Side-chain replacements in a nanobody modelled against an NFACT RNA-binding domain-containing protein

The target was an NFACT RNA-binding domain-containing protein from a viral metagenome, and the sequence used may represent a single domain of it. The binder was a nanobody of 125 residues, numbered sequentially rather than by an antibody scheme. All structures and outcomes described here were predicted by computation, and none was measured experimentally.

Target sequence: MKTENVYINALKKEIVFYIGQNQTENFEIIDKCTINDLWFHANNISSCHVVCKLPDKFSKKEMHYIIKVDALLCKNNTNKLKSIKNVEIMYTYIKNIVKTELPGCVISQNTKTIIC

Starting nanobody sequence: DVQLVESGGGSVQAGGSLRLSCAASGKDLSRYAFGWFRQAPGKEREGVAAGSGSFRNAYYADSVKGRFTVSLDNAENTVYLQMNSLKPEDTALYYCAAVRMRPNGHVQIKGFDYWGQGTQVTVSS

In silico complex, binder last:
């Protein structure tokens, strides 16, 4: 798996992001986070999965920055998508996903999207 | 490319149990996620339970957790919904549904593609 540490000025903290680079890692990174952390995937197409550990407290603006970084990581680490404008990335809390028996595939609910 | 036939609906008193069956046919059934959905009169259809393979990890709606169990009989290609401790609120038309999964993909509960005709469950007080 790929680990990215991104300093977010609004938080004055480094936030840890995990990026799955294959079917096994896309499941493993989910286990590095808790049910209240975020999970990211390209909408309607196979992609790498990205998760991040949320800080205990943050503002709405800080949450938006974290979501934007996750979405860009998901896009930029998916070869089919990194050169495409206006890619739709979906996200939800880890509590809203269930691993299937098809490697790297999850069932999701209560998803939101961001364009990047 | 998947056909689904539900059975096992009927009428039952509150507190009772029913088991719904969904016979699946088609090619490459192991590549599909399956789920149970229900629609009560005047309400939107909602996901009840969903999963794949052995259903070790299954989605359940909050309203049915601990009372309903989804499972698969591989030999018969049949998905079951065991419904226990039934309440009048569980009265609905129940549908079996399927969707093709992709490696490293995702399946949204609202995104199932193949549907059965439905089987009625009526729970009286």
């Amino acid at each position: 798996m790929k680990t990215e540490n991104v300093y977010i000025n609004a938080l004055k903290k480094e936030i840890v992001f995990y990026i799955g680079q294959n079917q096994t890692e896309n499941f493993e990174i989910i286990d590095k986070c808790t049910i209240n952390d975020l999970w990211f995937h390209a909408n309607n197409i196979s992609s790498c999965h990205v998760v991040c550990k949320l800080p205990d407290k943050f503002s709405k603006k800080e949450m938006h920055y974290i979501i934007k970084v996750d979405a860009l990581l998901c896009k930029n680490n998916t070869n089919k998508l990194k050169s495409i404008k206006n890619v739709e990335i979906m996200y939800t809390y880890i509590k809203n996903i269930v691993k299937t028996e098809l490697p790297g595939c999850v069932i999701s609910q209560n998803t939101k999207t961001i364009i990047c | 490319d998947v056909q689904l036939v539900e059975s096992g609906g009927g009428s039952v008193q509150a507190g009772g149990s029913l088991r719904l069956s969904c016979a699946a046919s088609g090619k490459d059934l192991s590549r599909y996620a399956f789920g149970w959905f229900r629609q009560a009169p005047g309400k939107e259809r909602e996901g009840v339970a969903a999963g794949s393979g052995s259903f070790r990890n299954a989605y359940y709606a909050d309203s049915v957790k601990g009372r309903f169990t989804v499972s698969l009989d591989n030999a018969e290609n049949t998905v079951y919904l065991q419904m226990n401790s039934l309440k009048p609120e569980d009265t609905a038309l129940y549908y079996c549904a399927a969707v093709r999964m992709r490696p490293n993909g995702h399946v949204q509960i609202k995104g199932f593609d193949y549907w059965g005709q439905g089987t009625q469950v009526t729970v009286s007080s």

The site centred on target residues 98 to 111, where a loop from Thr100 to Cys105 led into a strand comprising Val106, Ile107 and Ser108. Nearby on the target lay the strand residues Trp39, His41 and Met90, a loop from Asn43 to Ser47, and the helical residues Gln23 and Asn26. The nanobody approached through its CDR2 and CDR3 loops. Each mutant was made from the running best and compared with it.

The first mutant combined N57Y in CDR2 with R102N in CDR3, and its modelled interface was plausibly more stable. Asn57 had only grazed target Val98 and Lys99, whereas the broader tyrosine packed against target Lys99 and Thr100. Binder residue 102 remained in marginal contact with target Ser46, Leu102 and Cys105, and binder Val107 gained packing on target Ile107. The aromatic ring offered a likely explanation, although neither replacement was tested alone. Both were carried forward in the running best.

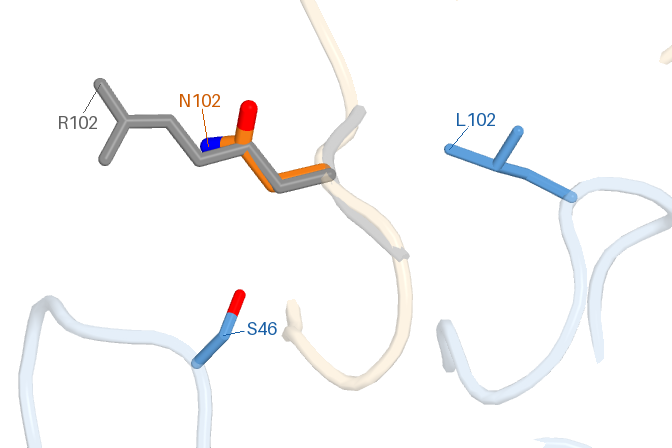
R102N near target Ser46 and Leu102, with the old side chain in gray, the new one in orange and target residues in blue. In every panel, a dashed line is a polar contact in that particular model; the text goes by what most predictions agree on, which may be fewer bonds.

Together, A58L in CDR2 and N104K and G105W in CDR3 were predicted to make the binder hold the target far less tightly. No reliable bound arrangement emerged. Binder Asn104 had packed on target Gln23 and formed hydrogen bonds with target Asn26, His41, His49, Ser47 and Pro103, largely through its backbone. Binder Gly105 had paired with the backbone of target Val106, while Ala58 lay at the periphery. Lysine and tryptophan may have been too large for this closely fitted part of CDR3. The mutant was discarded.

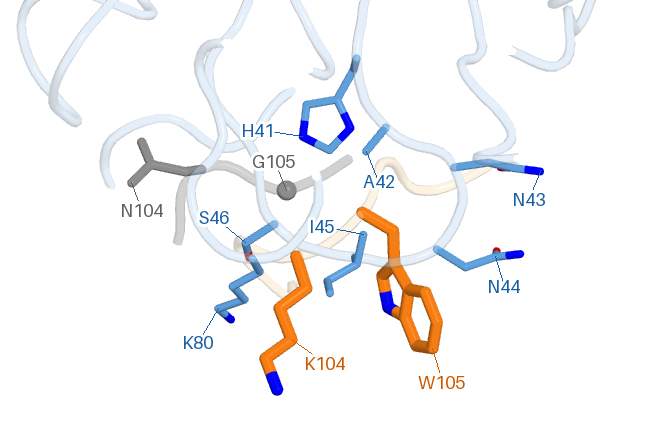
N104K and G105W, laid onto the earlier design's pose, with target His41 to Ser46 and Lys80.

When S52Y in CDR2 was introduced with G105N and Q108L in CDR3, binding was expected to weaken greatly. Tyr52 packed on target Thr100, Glu101 and Leu102 but lacked the serine's hydrogen bond to the Glu101 backbone. Asn105 retained the backbone pairing with target Val106, and Leu108 traded a hydrogen bond to target Thr111 for packing on Thr111 and Ser108. Binder Met101 also lost contact with target Leu102. The added packing apparently did not compensate for these losses, and the running best was unchanged.

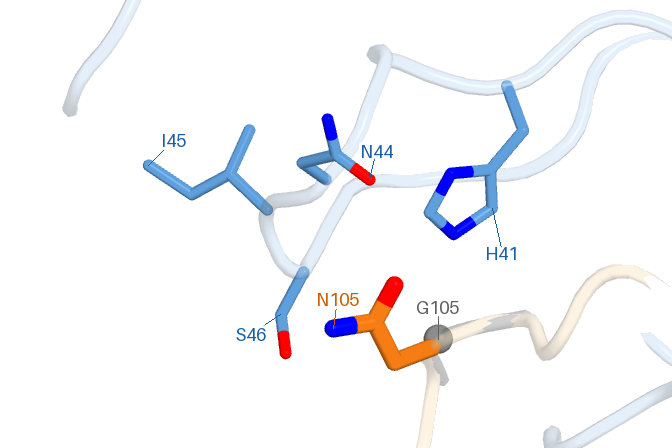
G105N beside target His41, Asn44, Ile45 and Ser46.

When F55L was modelled alone in CDR2, the complex was destabilized. Phenylalanine and leucine both made only glancing contact with target Glu101, so the contacts did not explain the result. Phe55 was retained.

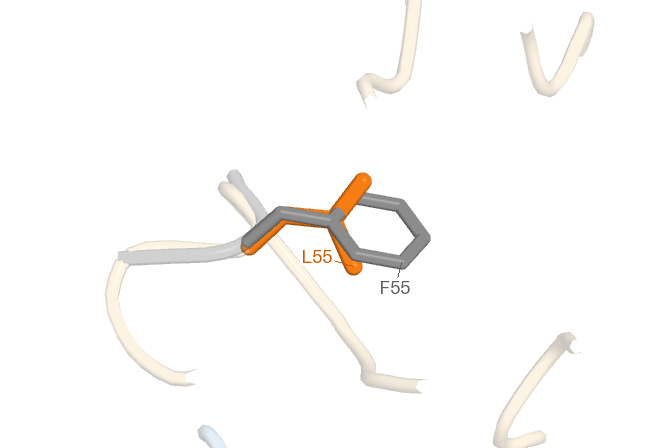
F55L, with no target residue close enough to be drawn.

Swapping in M101Q in CDR3 left the nanobody a weaker predicted binder. Methionine had packed on target Thr100, Leu102 and Cys105. Glutamine still reached the latter pair and formed a hydrogen bond to Thr100, but binder Ser52 lost its bond to the target Glu101 backbone, and binder Val107 and Ile109 ceased to pack on target Ile107. A polar amide probably suited this largely nonpolar patch less well than methionine, which was kept.

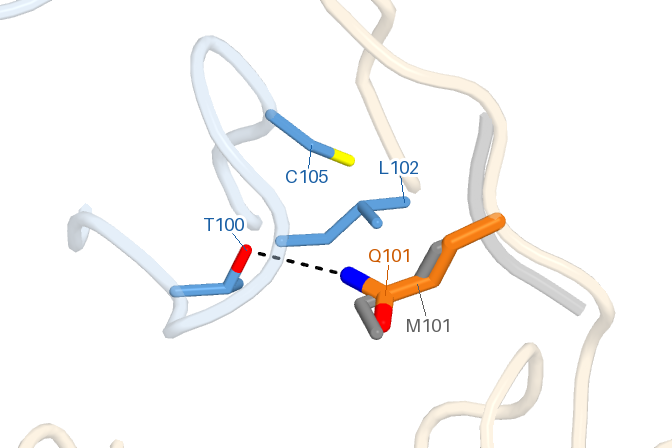
M101Q against target Thr100, Leu102 and Cys105.

With G51L, F55I and A58V, all in CDR2, the interface was plausibly far less stable, and the prediction yielded no dependable pose. The original residues had made little contact, merely brushing target Ile107, Glu101 and Val98, respectively. Larger side chains in place of glycine and alanine may have disturbed the loop's own shape, but the cause could not be assigned. None of the replacements was kept.

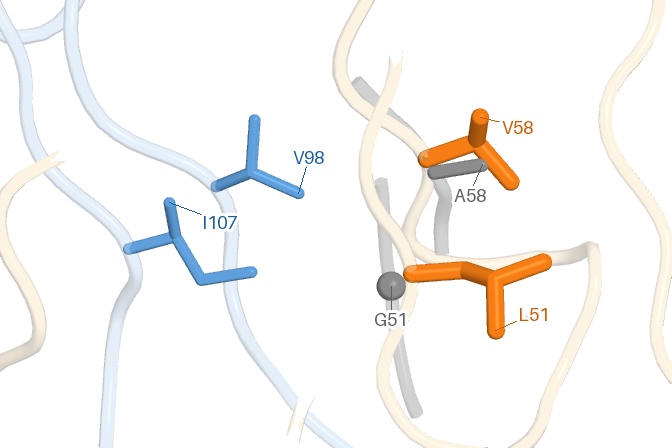
A58V and G51L near target Val98 and Ile107.

The pair S52Y and M101F was predicted to loosen the binder's grip on the target greatly. Tyr52 again gave up the hydrogen bond to the target Glu101 backbone, packing instead on Glu101 and Leu102. Phe101 touched the same target residues as methionine, while binder His106 lost a hydrogen bond to target Ser108. Some contacts were gained elsewhere, but placing both rings against the same target loop may have crowded it. The running best stood.

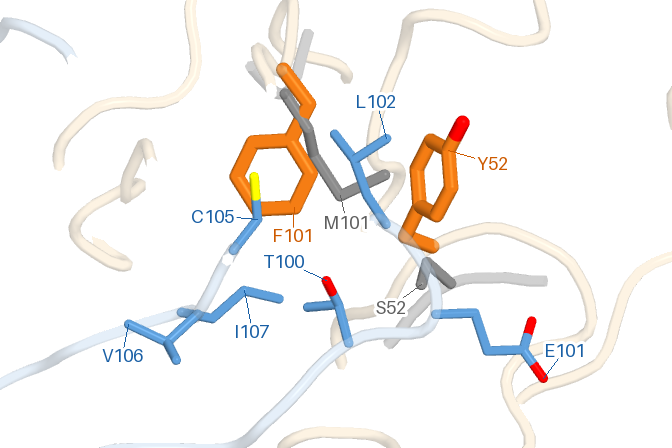
M101F and S52Y against target Thr100, Glu101, Leu102, Cys105, Val106 and Ile107.

Introducing G53S and Y57D into CDR2 weakened the computed binding. Ser53 formed hydrogen bonds to target Glu101, which glycine had scarcely reached. Asp57, however, lost the tyrosine's packing on target Lys99 and Thr100, and formed no salt bridge with the lysine. This suggested that covering that surface mattered more than offering it an opposite charge, although the replacements were not separated. Neither was adopted.

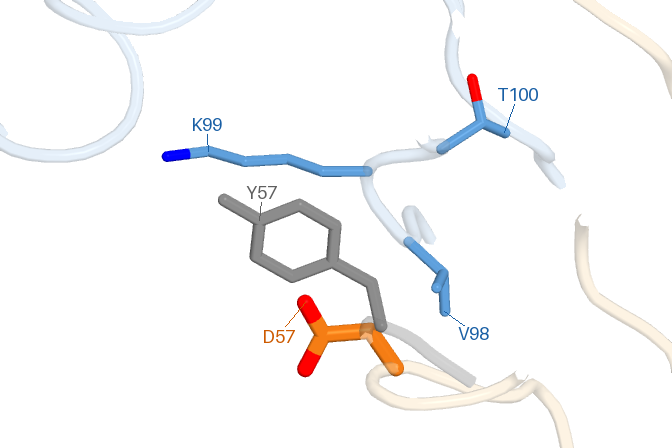
Y57D beside target Val98, Lys99 and Thr100.

When F55L, Y57M and N104D were modelled together, the complex was strongly destabilized. Leu55 remained peripheral, and Met57 packed on target Lys99 but not Thr100. Asp104 preserved most of the asparagine's contacts, losing the backbone hydrogen bond to target His49. Aspartate resembles asparagine in shape, but its charge may have been costly in such an enclosed position. F55L had also been unfavorable alone, so the loss could not be ascribed solely to N104D. The mutant was set aside.

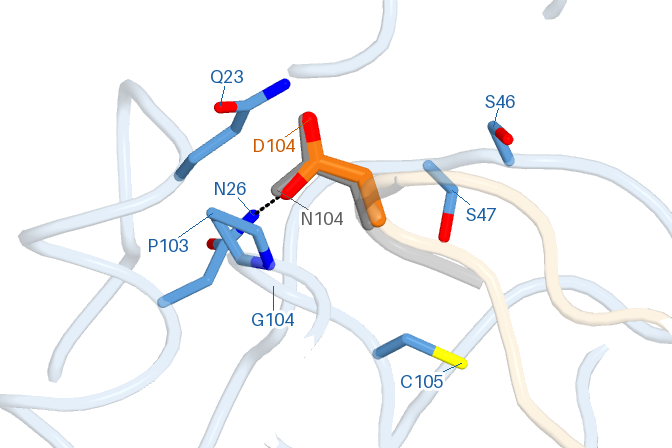
N104D among target Gln23, Asn26, Ser46, Ser47, Pro103, Gly104 and Cys105.

The single CDR3 replacement H106S made the nanobody a stronger predicted binder. Histidine had packed on target Trp39, His41, Met90 and Val106 and formed a hydrogen bond to target Ser108. Serine kept only the His41 contact and the Ser108 bond, while binder Gln108 gained a hydrogen bond to target Asn43. Since packing decreased, the benefit may have come from relieving crowding while preserving the polar interaction. This mutant became the running best.

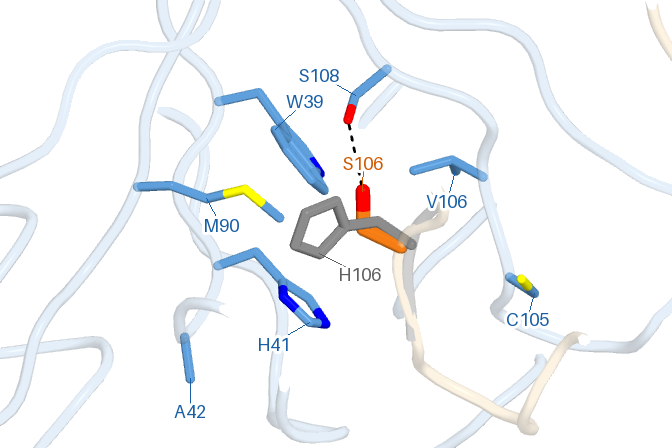
H106S with target Trp39, His41, Ala42, Met90, Cys105, Val106 and Ser108.

After G53I, M101F and S106N, the modelled interface was plausibly much less stable. Ile53, like glycine, hardly touched target Glu101. Phe101 extended its packing to target Ile107, and Asn106 restored the contacts that histidine had made. Meanwhile, binder Pro103 lost its packing on target Leu102, and binder Asn104 lost its backbone bonds to target Ser47 and Pro103. The extra bulk may have displaced the tip of CDR3. The running best was retained.

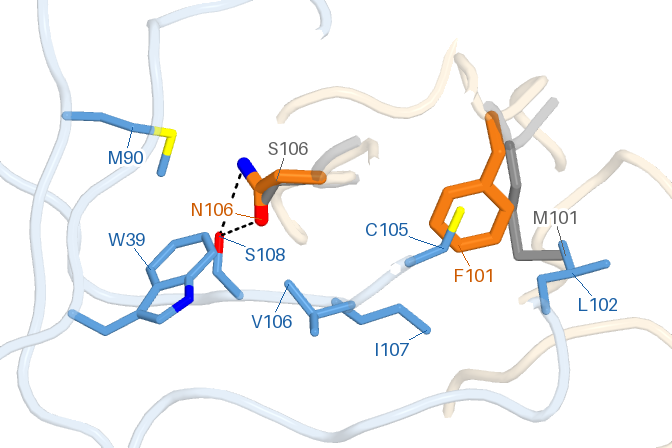
S106N and M101F with target Trp39, Met90, Leu102 and Cys105 to Ser108.

The CDR3 replacements M101L, N102Y and I109L were predicted to make the binder stick to the target more tightly. Leu101 preserved the nonpolar packing on target Thr100, Leu102 and Cys105. Tyr102 packed on target Ile45 and Ser46, where asparagine had made only marginal contact. Leu109 kept the backbone bond to target Ser108 and the packing on Gln109, but no longer packed on Ile107. Binder Ser106 gained contact with target Trp39 and Met90, while binder Tyr59 lost its hydrogen bond to target Gln109. The surface newly covered by Tyr102 was a plausible source of the gain, though not an isolated one. All three replacements entered the running best.

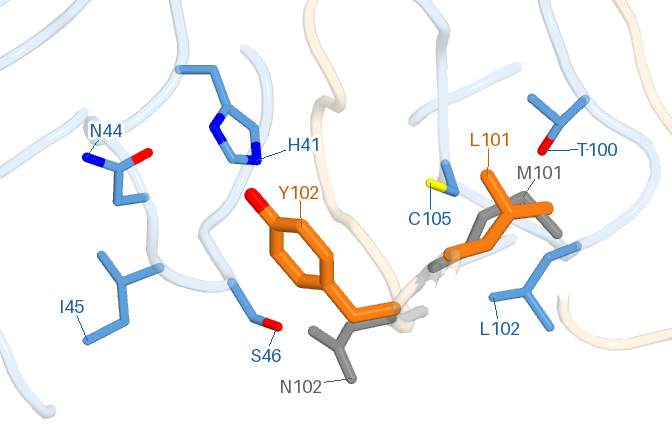
M101L and N102Y with target His41, Asn44 to Ser46, Thr100, Leu102 and Cys105.

With R31Y in CDR1 and Q108K and K110S in CDR3, binding was expected to stay about the same. Tyr31 reached target Leu102, whereas arginine had made no persistent contact. Lys108 formed a hydrogen bond to target Asn43 in place of the glutamine's bond to Thr111, and binder residue 110 stayed clear of the target. These changes brought no evident net benefit and were not carried forward.

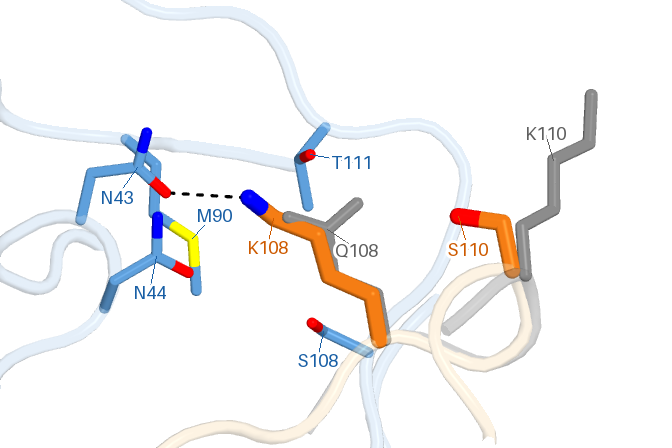
Q108K and K110S with target Asn43, Asn44, Met90, Ser108 and Thr111.

When V99I was modelled in CDR3, the complex was essentially unaffected. Neither side chain made lasting contact with the target, consistent with a conservative change outside the interface. Val99 was kept.

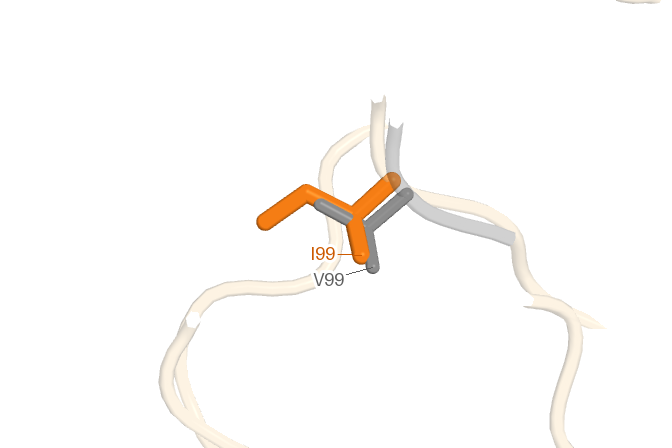
V99I, with no target residue near enough to be shown.

Swapping in Y59S, Y102F and S106Q left a much weaker predicted binder. Ser59 replaced the tyrosine's packing on target Gln109 with a hydrogen bond and touched target Val98. Phe102 retained contact with target Ser46 but not Ile45, and binder Tyr57 lost its packing on target Lys99. Gln106 contacted the same residues as serine, though its length may have reintroduced crowding. The individual effects were unresolved, and the mutant was dropped.

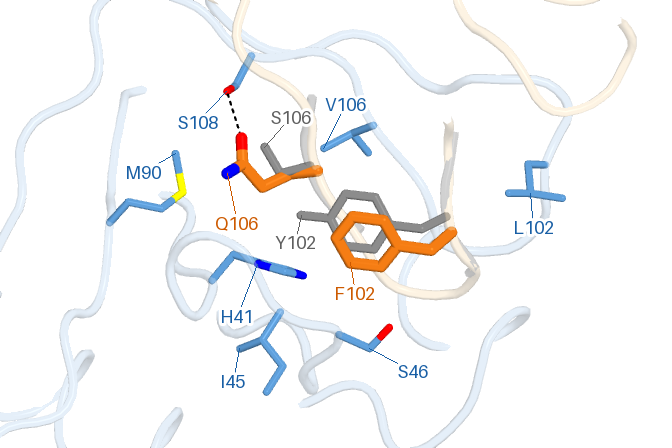
S106Q and Y102F with target His41, Ile45, Ser46, Met90, Leu102, Val106 and Ser108.

The interface after S52I alone was plausibly far less stable in the model. Isoleucine could not make the serine's hydrogen bond to the target Glu101 backbone and instead packed on target Thr100, Leu102 and Cys105. Binder Leu101, which had occupied that patch, lost contact with Thr100 and Cys105. Together with the mutants containing S52Y, this suggested that a bulky residue here both forfeited a hydrogen bond and interfered with its neighbors. Ser52 was retained.

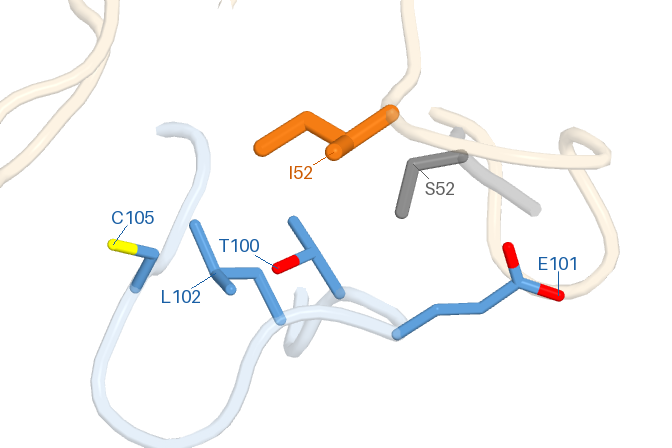
S52I against target Thr100, Glu101, Leu102 and Cys105.

The CDR3 combination Q108K, K110S and D113N was predicted to leave the binder holding the target much as before. Lys108 again exchanged target Thr111 for Asn43 as its hydrogen-bond partner, and binder residues 110 and 113 remained outside the interface. Binder Asn104 lost its bond to target His49 without apparent penalty. The running best was unchanged.

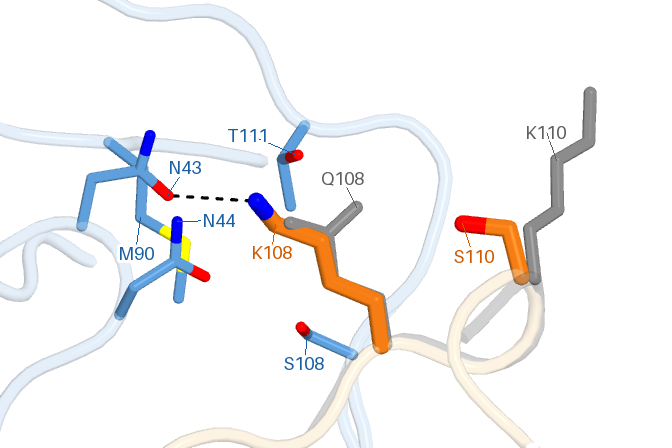
Q108K and K110S near target Asn43, Asn44, Met90, Ser108 and Thr111.

The best design overall carried N57Y, M101L, R102Y (by way of asparagine), H106S and I109L. Its interface was predicted with confidence, and its computed binding was far better than that of the starting nanobody.

Final nanobody sequence: DVQLVESGGGSVQAGGSLRLSCAASGKDLSRYAFGWFRQAPGKEREGVAAGSGSFRYAYYADSVKGRFTVSLDNAENTVYLQMNSLKPEDTALYYCAAVRLYPNGSVQLKGFDYWGQGTQVTVSS

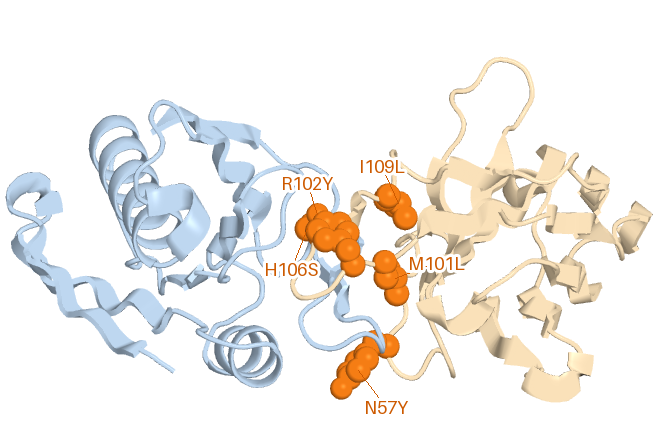
The final complex, with the target in pale blue, the binder in pale orange and side chains differing from the start as orange spheres.

Overall, the predictions favored a CDR3 that paired its backbone with target Val106 and Ser108 through binder Gly105, Val107 and Leu109, with Asn104 held among target Gln23, Asn26, His41 and His49. They favored a flexible, nonpolar side chain at binder position 101 against target Thr100, Leu102 and Cys105, and a small, polar serine at 106 facing target Trp39, His41 and Ser108. In CDR2, binder Ser52 and Ser54 supplied hydrogen bonds to target Glu101. Tyrosines at binder positions 57, 59 and 102 covered target Lys99, Gln109 and Ile45, respectively, although their contributions were never isolated. Binder position 108 appeared to accept either glutamine or lysine, and positions 99, 110 and 113 tolerated the changes tried.

The clearest replacements to avoid were bulk at binder position 52, glutamine at 101 and leucine at 55. On evidence from combined mutants only, the predictions also disfavored charge at 104, phenylalanine at 101, amide side chains at 106, and enlargement of Gly51, Gly53, Ala58 or Gly105. Additional contacts did not reliably help, and side chains that fitted the available space while preserving the existing hydrogen bonds generally fared better.